Researcher: The surface this nanobody covers on cerato-platanin from Boletus is a patch of loop, helix and strand, with several aromatic side chains and a couple of aspartates.

The target sequence is: MKLLGIAAALSLVTPTVPLYTVLYDTFYDGTQISLSSVACSTGQYGLITQGYNIFGDLPSYPFIGGAPLVEGWNSPYCGTCWNITYTNPQGSTFFVIFTAINTGNQGGFTISFAGMDTLTNGNALRLDGMISASATQISERTCATAAG

The starting nanobody is: QVQLVESGGGVVQTGDSLMLSCTVSGHTVSELLVGWFRQTPRKQREFVAAIFRLVDVTIYGNSVKGRFTVSRDNAKNMVYLRMNSLKPEDTAVYFCAVEPGESPHFRQPESYDYWGQGTQVTVSS

Computed backbone of the complex, before any changes:
Amino acid sequence: MKLLGIAAALSLVTPTVPLYTVLYDTFYDGTQISLSSVACSTGQYGLITQGYNIFGDLPSYPFIGGAPLVEGWNSPYCGTCWNITYTNPQGSTFFVIFTAINTGNQGGFTISFAGMDTLTNGNALRLDGMISASATQISERTCATAAG
Amino acid sequence: QVQLVESGGGVVQTGDSLMLSCTVSGHTVSELLVGWFRQTPRKQREFVAAIFRLVDVTIYGNSVKGRFTVSRDNAKNMVYLRMNSLKPEDTAVYFCAVEPGESPHFRQPESYDYWGQGTQVTVSS
């Protein structure tokens, strides 16, 4: 068994998925808020340029908000689609399909209250308004067809 | 145990308006995800509208967006569906449904634990 020890050590290494801080801001719950108020407004990559006017026009609304890769006005990450997944202390997982419309908060996401409540299975008010969740960029078509 | 009773259905003409009500008992309505669905005899239940718990987030199915409005009256523990510019295609049995938690699948009937009995809406041409 000289190789069993090496194989056992290698088989115990599992990849980890990076976690992001996720906050909520009820600003993103406002159906009638103009997209002119966020970073992903005008310009080549802006959502107004793509034909949307208010938050409620977005197919993935209310699962919208600020993403860390959106660095400012007209970021190429505007309109990108994300699977944000939270695993609670009991090991249960919950997710939202989220559209980036604005800058994030110090390397993290800021989502609607509705989004946080969905991610926490109805527990947004019981938590400190902040969670750690994984986020993976996915096809923009997933967000574009969320309305049905 | 949550109980739901829809009311306000009836026979109306194309272009008319109608308001449906859903009376909720056994739970505070502001703490529920509330959905409205409709069903015709030959089709599965179609998502009409939802209002999220604790916030005034409302979502509409594509066929009714701009014509229908969902709202909540917390003092009366009721949810309303106001239907404007009705068309014959809106003829269906309308149901309210509730879920005490939240769901990313709020457009799917399977995400709701409690259902009303339904109220018939018939739109004549």

Modeller: It meets that surface mainly through CDR2 and CDR3, and I number its residues sequentially along the chain. Every structure and binding outcome here is a prediction from a modelled interface, not a measurement. Each design is compared with the reference, the best one so far, which begins as the starting nanobody.

Researcher: How does F52Q, in CDR2, look for binding?

Modeller: Poor; predicted binding deteriorates sharply. The binder's Phe52 rests against the target's Pro62, Phe63 and Ala114, and with glutamine the complex has no reliable placement. A flexible polar amide is probably a weak substitute for a ring on that nonpolar surface.

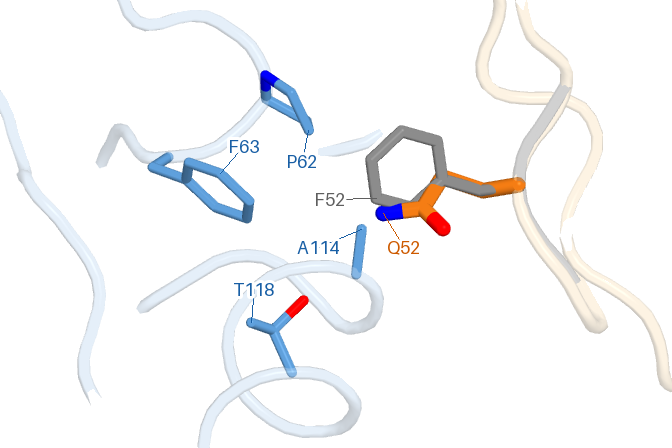
F52Q laid onto the earlier design's pose near Pro62, Phe63, Ala114 and Thr118, with the old side chain gray, the new one orange and target residues blue. Throughout, dashed lines are the polar contacts of just the one model drawn; the text follows the consensus of the predictions, so the two can differ.

Researcher: Does the V55N design represent an improvement in binding?

Modeller: No, a large predicted regression. Val55 in CDR2 leans on the target's helical Phe113, and the asparagine design cannot be placed with confidence. Asparagine is similar in size, so polarity beside the aromatic ring is the likelier problem.

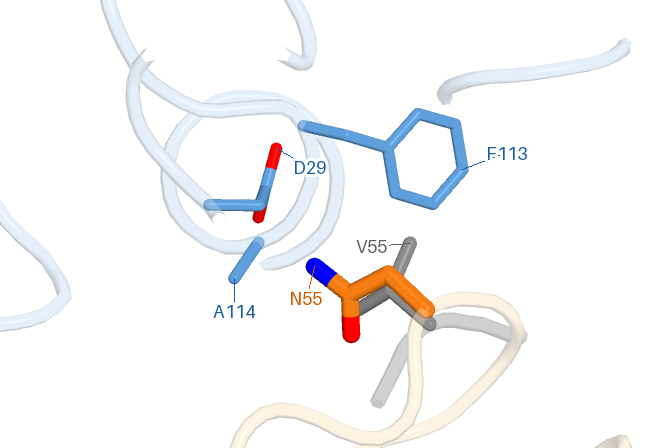
V55N laid onto the earlier design's pose, with the target's Asp29, Phe113 and Ala114.

Researcher: How would binding shift if the binder took on D56V?

Modeller: It is expected to weaken greatly, with no dependable pose. Asp56 has no steady contact with the target, so the contacts don't explain this. It may help shape CDR2, whose neighbouring residues do touch the target.

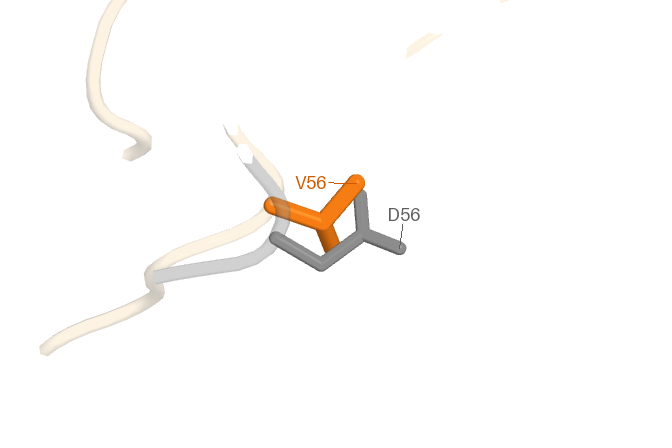
D56V, with no target residue close enough to be drawn.

Researcher: Does P104G, in CDR3, do anything to binding?

Modeller: Yes, it weakens it in the prediction. Pro104 lies against the target's Phe95 and Thr118, while the glycine design has no well-defined pose. Removing the side chain probably gives up useful contact surface and may loosen the loop.

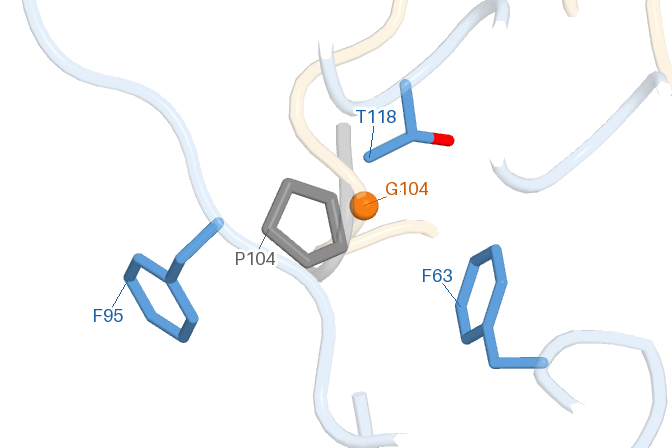
P104G beside the target's Phe63, Phe95 and Thr118.

Researcher: What's the binding outcome of E99A?

Modeller: A predicted improvement, so this design becomes the reference. Neither glutamate nor alanine at this CDR3 position touches the target steadily, and the binder's His105 actually loses its contact with the target's Phe95. The contacts don't account for the gain, though an indirect effect on loop shape or charge is possible.

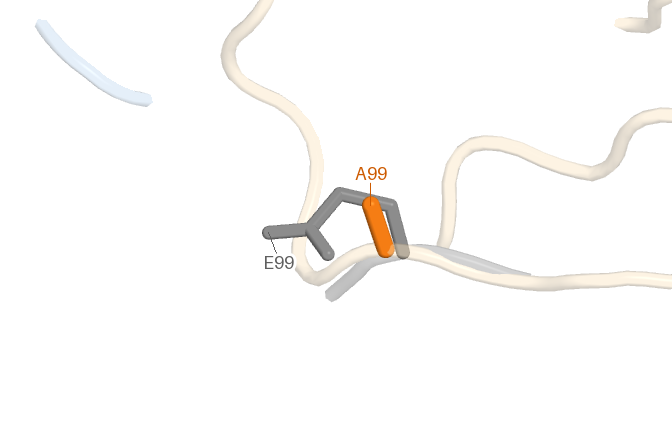
E99A, with no target residue within drawing distance.

Researcher: With Ala99 in place, how does S103G look?

Modeller: Poor; modelled binding deteriorates. Ser103 in CDR3 only grazes the target's Thr118, and glycine grazes both Thr118 and Phe63. Next door, however, the binder's Pro104 loses its contact with Thr118, which suggests that a more flexible backbone lets the loop shift.

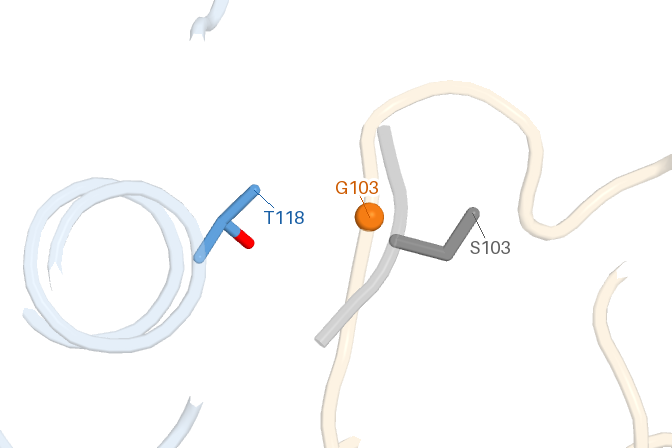
S103G near the target's Thr118.

Researcher: Is the I59M design an improvement?

Modeller: No, it is predicted to be a major regression. Ile59 in CDR2 sits against the target's loop residues Tyr61 and Pro62, and methionine leaves the pose uncertain. Both are hydrophobic, so the compact, branched shape of isoleucine probably matters.

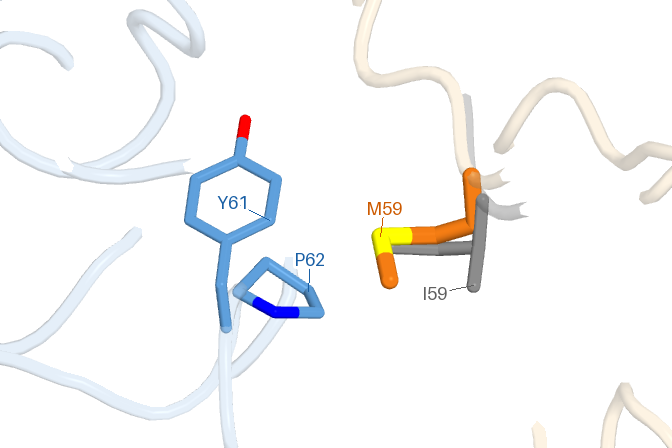
I59M beside the target's Tyr61 and Pro62.

Researcher: How would binding shift with P104H?

Modeller: It is expected to strengthen, and His104 joins Ala99 in the reference. Proline touches the target's Phe95 and Thr118. Histidine gives up Thr118 but keeps Phe95 and adds Phe63, Val96, Ile97 and Gly148. Its larger, flat ring plausibly covers more of this mostly hydrophobic strand surface, which also fits the setback with glycine.

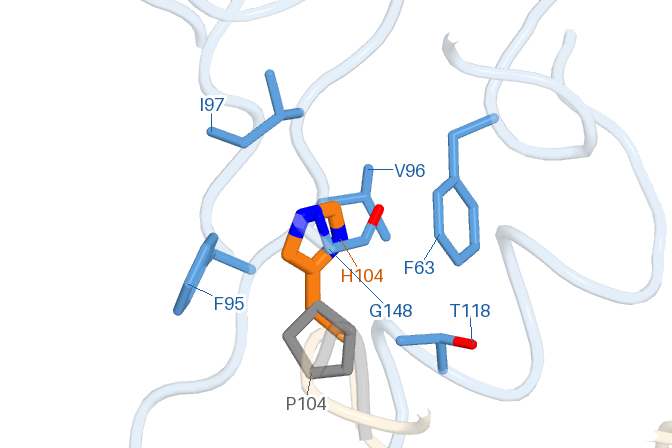
P104H with the target's Phe63, Phe95, Val96, Ile97, Thr118 and Gly148.

Researcher: Does L54E do anything to binding?

Modeller: Yes, it severely weakens predicted binding. Leu54 in CDR2 nestles against the target's Phe113 and Leu125, and the glutamate design finds no convincing placement. A carboxylate there would probably have to shed water without gaining a polar partner.

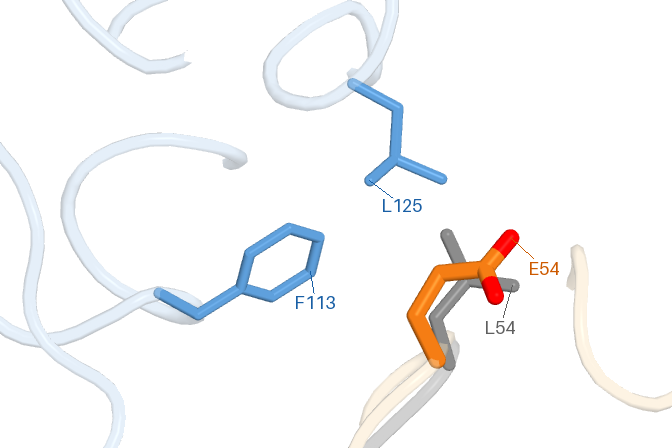
L54E beside the target's Phe113 and Leu125.

Researcher: What's the outcome of F52I?

Modeller: A steep reduction in computed binding, with the pose unresolved. Isoleucine keeps the position hydrophobic, but it probably cannot span the target's Pro62, Phe63 and Ala114 as the flat phenyl ring does. Being nonpolar appears insufficient here.

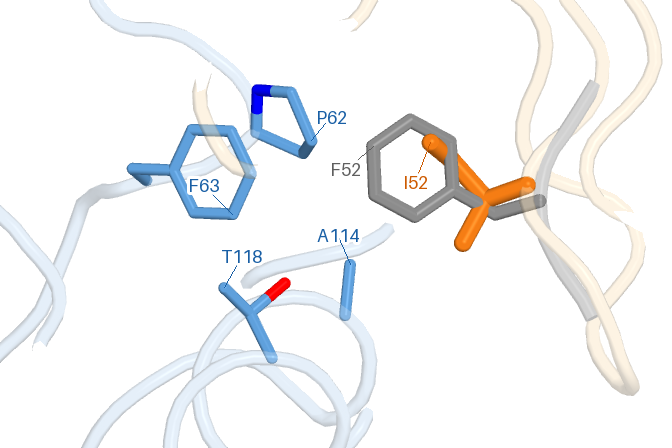
F52I with the target's Pro62, Phe63, Ala114 and Thr118.

Researcher: How does V57Y look for binding?

Modeller: Very poor in the prediction. Val57 in CDR2 tucks in among the target's Asp29, Tyr61 and Pro62, and with tyrosine no pose is trustworthy. The likely reading is that a space suited to valine cannot take a long aromatic side chain.

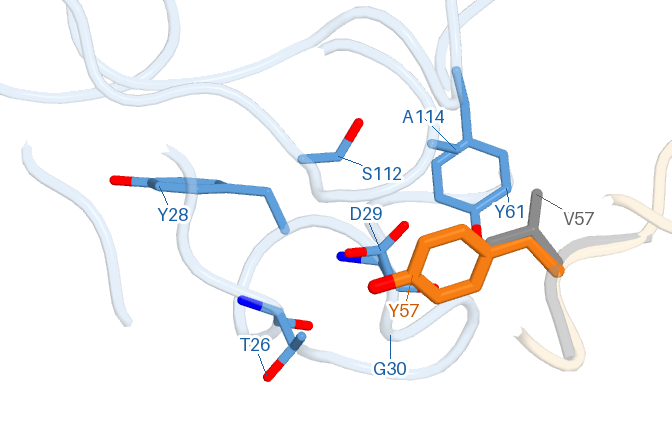
V57Y laid onto the earlier design's pose, with target residues including Tyr28, Asp29, Tyr61 and Ala114.

Researcher: Does the F52W design improve on the reference?

Modeller: No, the model shows a large regression. Tryptophan keeps phenylalanine's contacts with the target's Phe63 and Ala114 but loses Pro62, which the binder's Phe106 now touches instead. The bigger ring seems to rearrange the local fit, so aromatic character alone is not enough either.

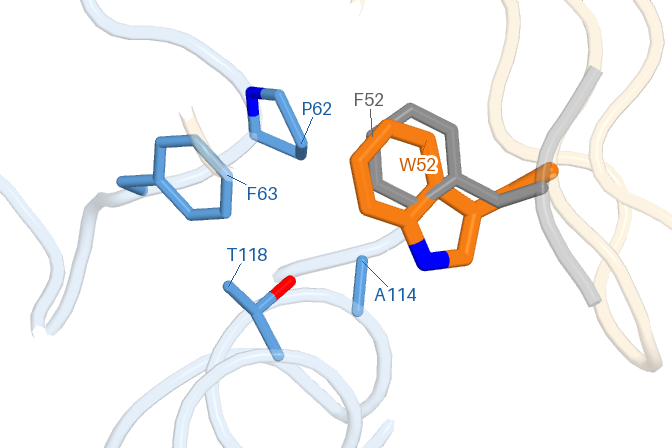
F52W with the target's Pro62, Phe63, Ala114 and Thr118.

Researcher: How would binding shift if the binder took on I59L?

Modeller: It would likely weaken, though the predicted drop is less severe than with methionine. Leucine still touches the target's Tyr61 and Pro62, and the binder's Arg107 even gains a hydrogen bond to the backbone of the target's Ala147. The contacts don't explain the loss, but both mutations at 59 remove the branch next to the backbone, which may set the fit.

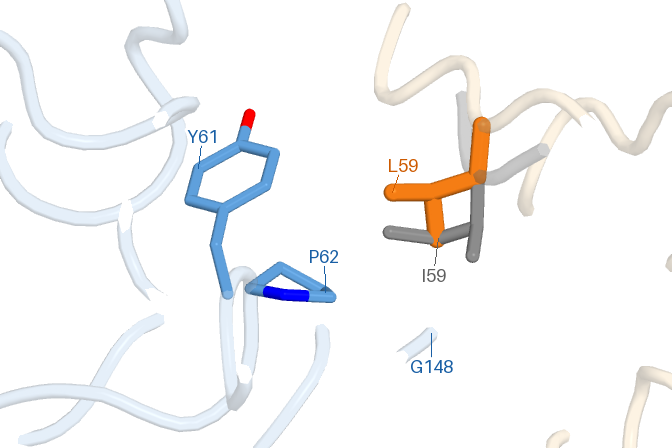
I59L with the target's Tyr61, Pro62 and Gly148.

Researcher: Does F52Y do anything to binding?

Modeller: Yes, it weakens it greatly in the model, and the binder's position becomes uncertain. Tyrosine adds only a hydroxyl to the ring that meets the target's Pro62, Phe63 and Ala114. That suggests a snug site with little room for extra length or polarity.

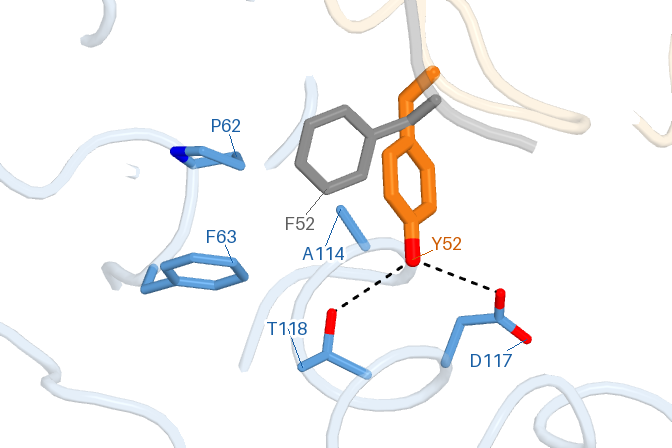
F52Y with the target's Pro62, Phe63, Ala114, Asp117 and Thr118.

Researcher: What's the binding outcome of R107I?

Modeller: A large predicted reduction. In the reference, Arg107 in CDR3 hydrogen bonds to the backbone of Ala146, near the end of the target chain. Isoleucine touches the target's Ala147 but has no side-chain donor, and that nonpolar contact apparently cannot make up for the lost bond.

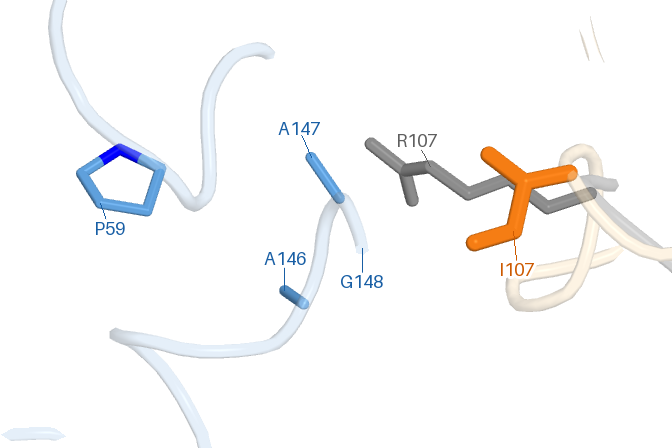
R107I with the target's Pro59, Ala146, Ala147 and Gly148.

Researcher: How does R53E look?

Modeller: Poor; computed binding falls a long way. Arg53 in CDR2 forms a salt bridge with the target's Asp117, and both touches Gly122 and hydrogen bonds to its backbone. The glutamate design has no reliable pose, probably because it can replace neither polar interaction and brings a negative charge toward Asp117.

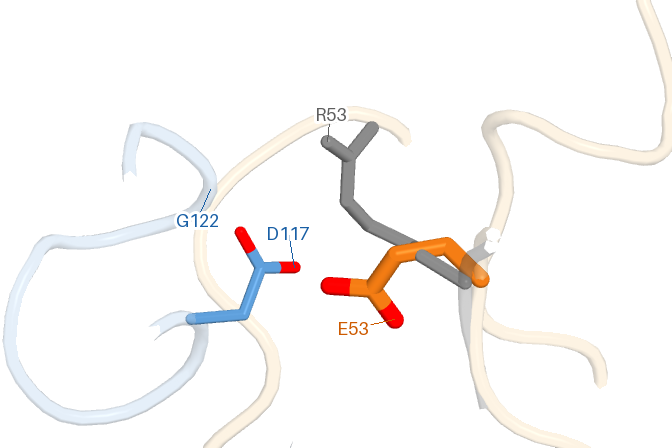
R53E laid onto the earlier design's pose, with the target's Asp117 and Gly122.

Researcher: Is the F52V design an improvement?

Modeller: No, another big predicted regression, again without a settled pose. Valine is probably too short to fill the space against the target's Pro62, Phe63 and Ala114. Together with glutamine, isoleucine, tryptophan and tyrosine, it points to a site matched to phenylalanine's size, flatness and nonpolar character.

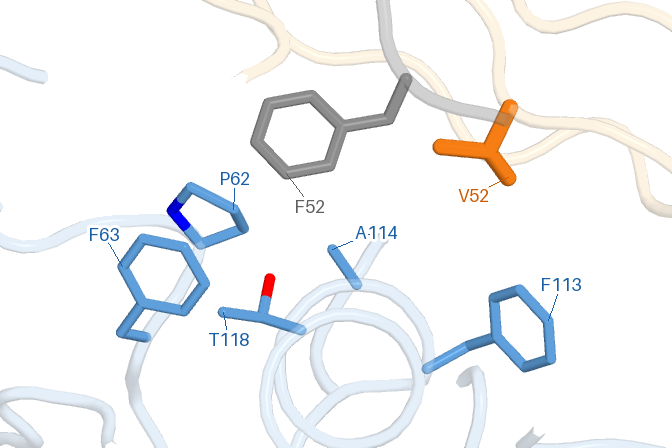
F52V with the target's Pro62, Phe63, Phe113, Ala114 and Thr118.

Researcher: How would binding shift with E102T?

Modeller: It is predicted to strengthen, so this mutation is kept. Glu102 in CDR3 touches the target's Asp117 and Thr118, which puts two negative charges close together. Threonine keeps the Thr118 contact and hydrogen bonds to Asp117. Trading a likely repulsion for a polar partner plausibly explains the gain.

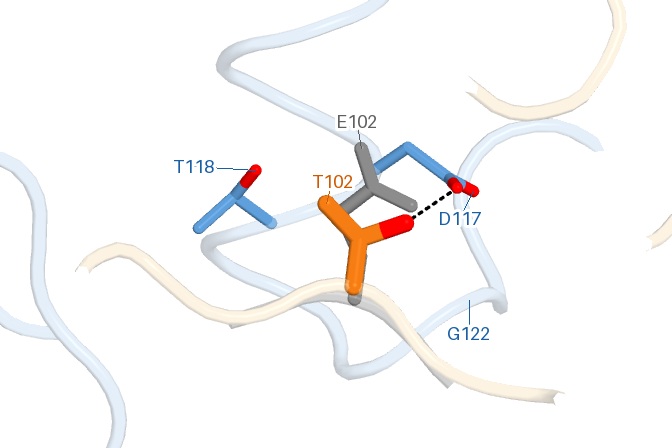
E102T with the target's Asp117, Thr118 and Gly122.

Researcher: Which design comes out best overall?

Modeller: The one carrying E99A, P104H and E102T, all in CDR3. Its predicted binding is far better than that of the starting nanobody, and its modelled interface is confident.

Its sequence is: QVQLVESGGGVVQTGDSLMLSCTVSGHTVSELLVGWFRQTPRKQREFVAAIFRLVDVTIYGNSVKGRFTVSRDNAKNMVYLRMNSLKPEDTAVYFCAVAPGTSHHFRQPESYDYWGQGTQVTVSS

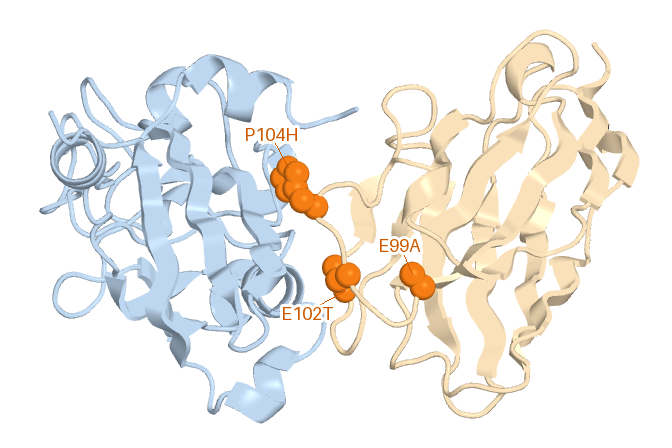
The whole final complex, with the target pale blue, the binder pale orange and the side chains that differ from the start as orange spheres.

Researcher: So what does this target want from a binder?

Modeller: The predictions favor a closely fitted hydrophobic CDR2. That means phenylalanine at 52 against the target's Pro62, Phe63 and Ala114, leucine at 54 and valine at 55 against Phe113, and a small valine at 57 and isoleucine at 59 against Tyr61 and Pro62. In CDR3 they favor histidine at 104, reaching across the target's Phe63, Phe95, Val96 and Ile97. The binder's Phe106 also touches Phe63, although no design varies it.

Around the target's Asp117, they favor a positive arginine at 53 and a neutral hydrogen-bonding threonine at 102. Arginine at 107 supplies a bond to the target's backbone at Ala146. Alanine at 99 and aspartate at 56 are also preferred over the alternatives tried, for reasons the contacts don't reveal.

The predictions argue against acidic side chains near Asp117, polar ones against Phe113, extra bulk at 57 and glycine at 103 or 104. They also discourage even similar-looking replacements at 52 and 59, where shape seems to count as much as hydrophobicity.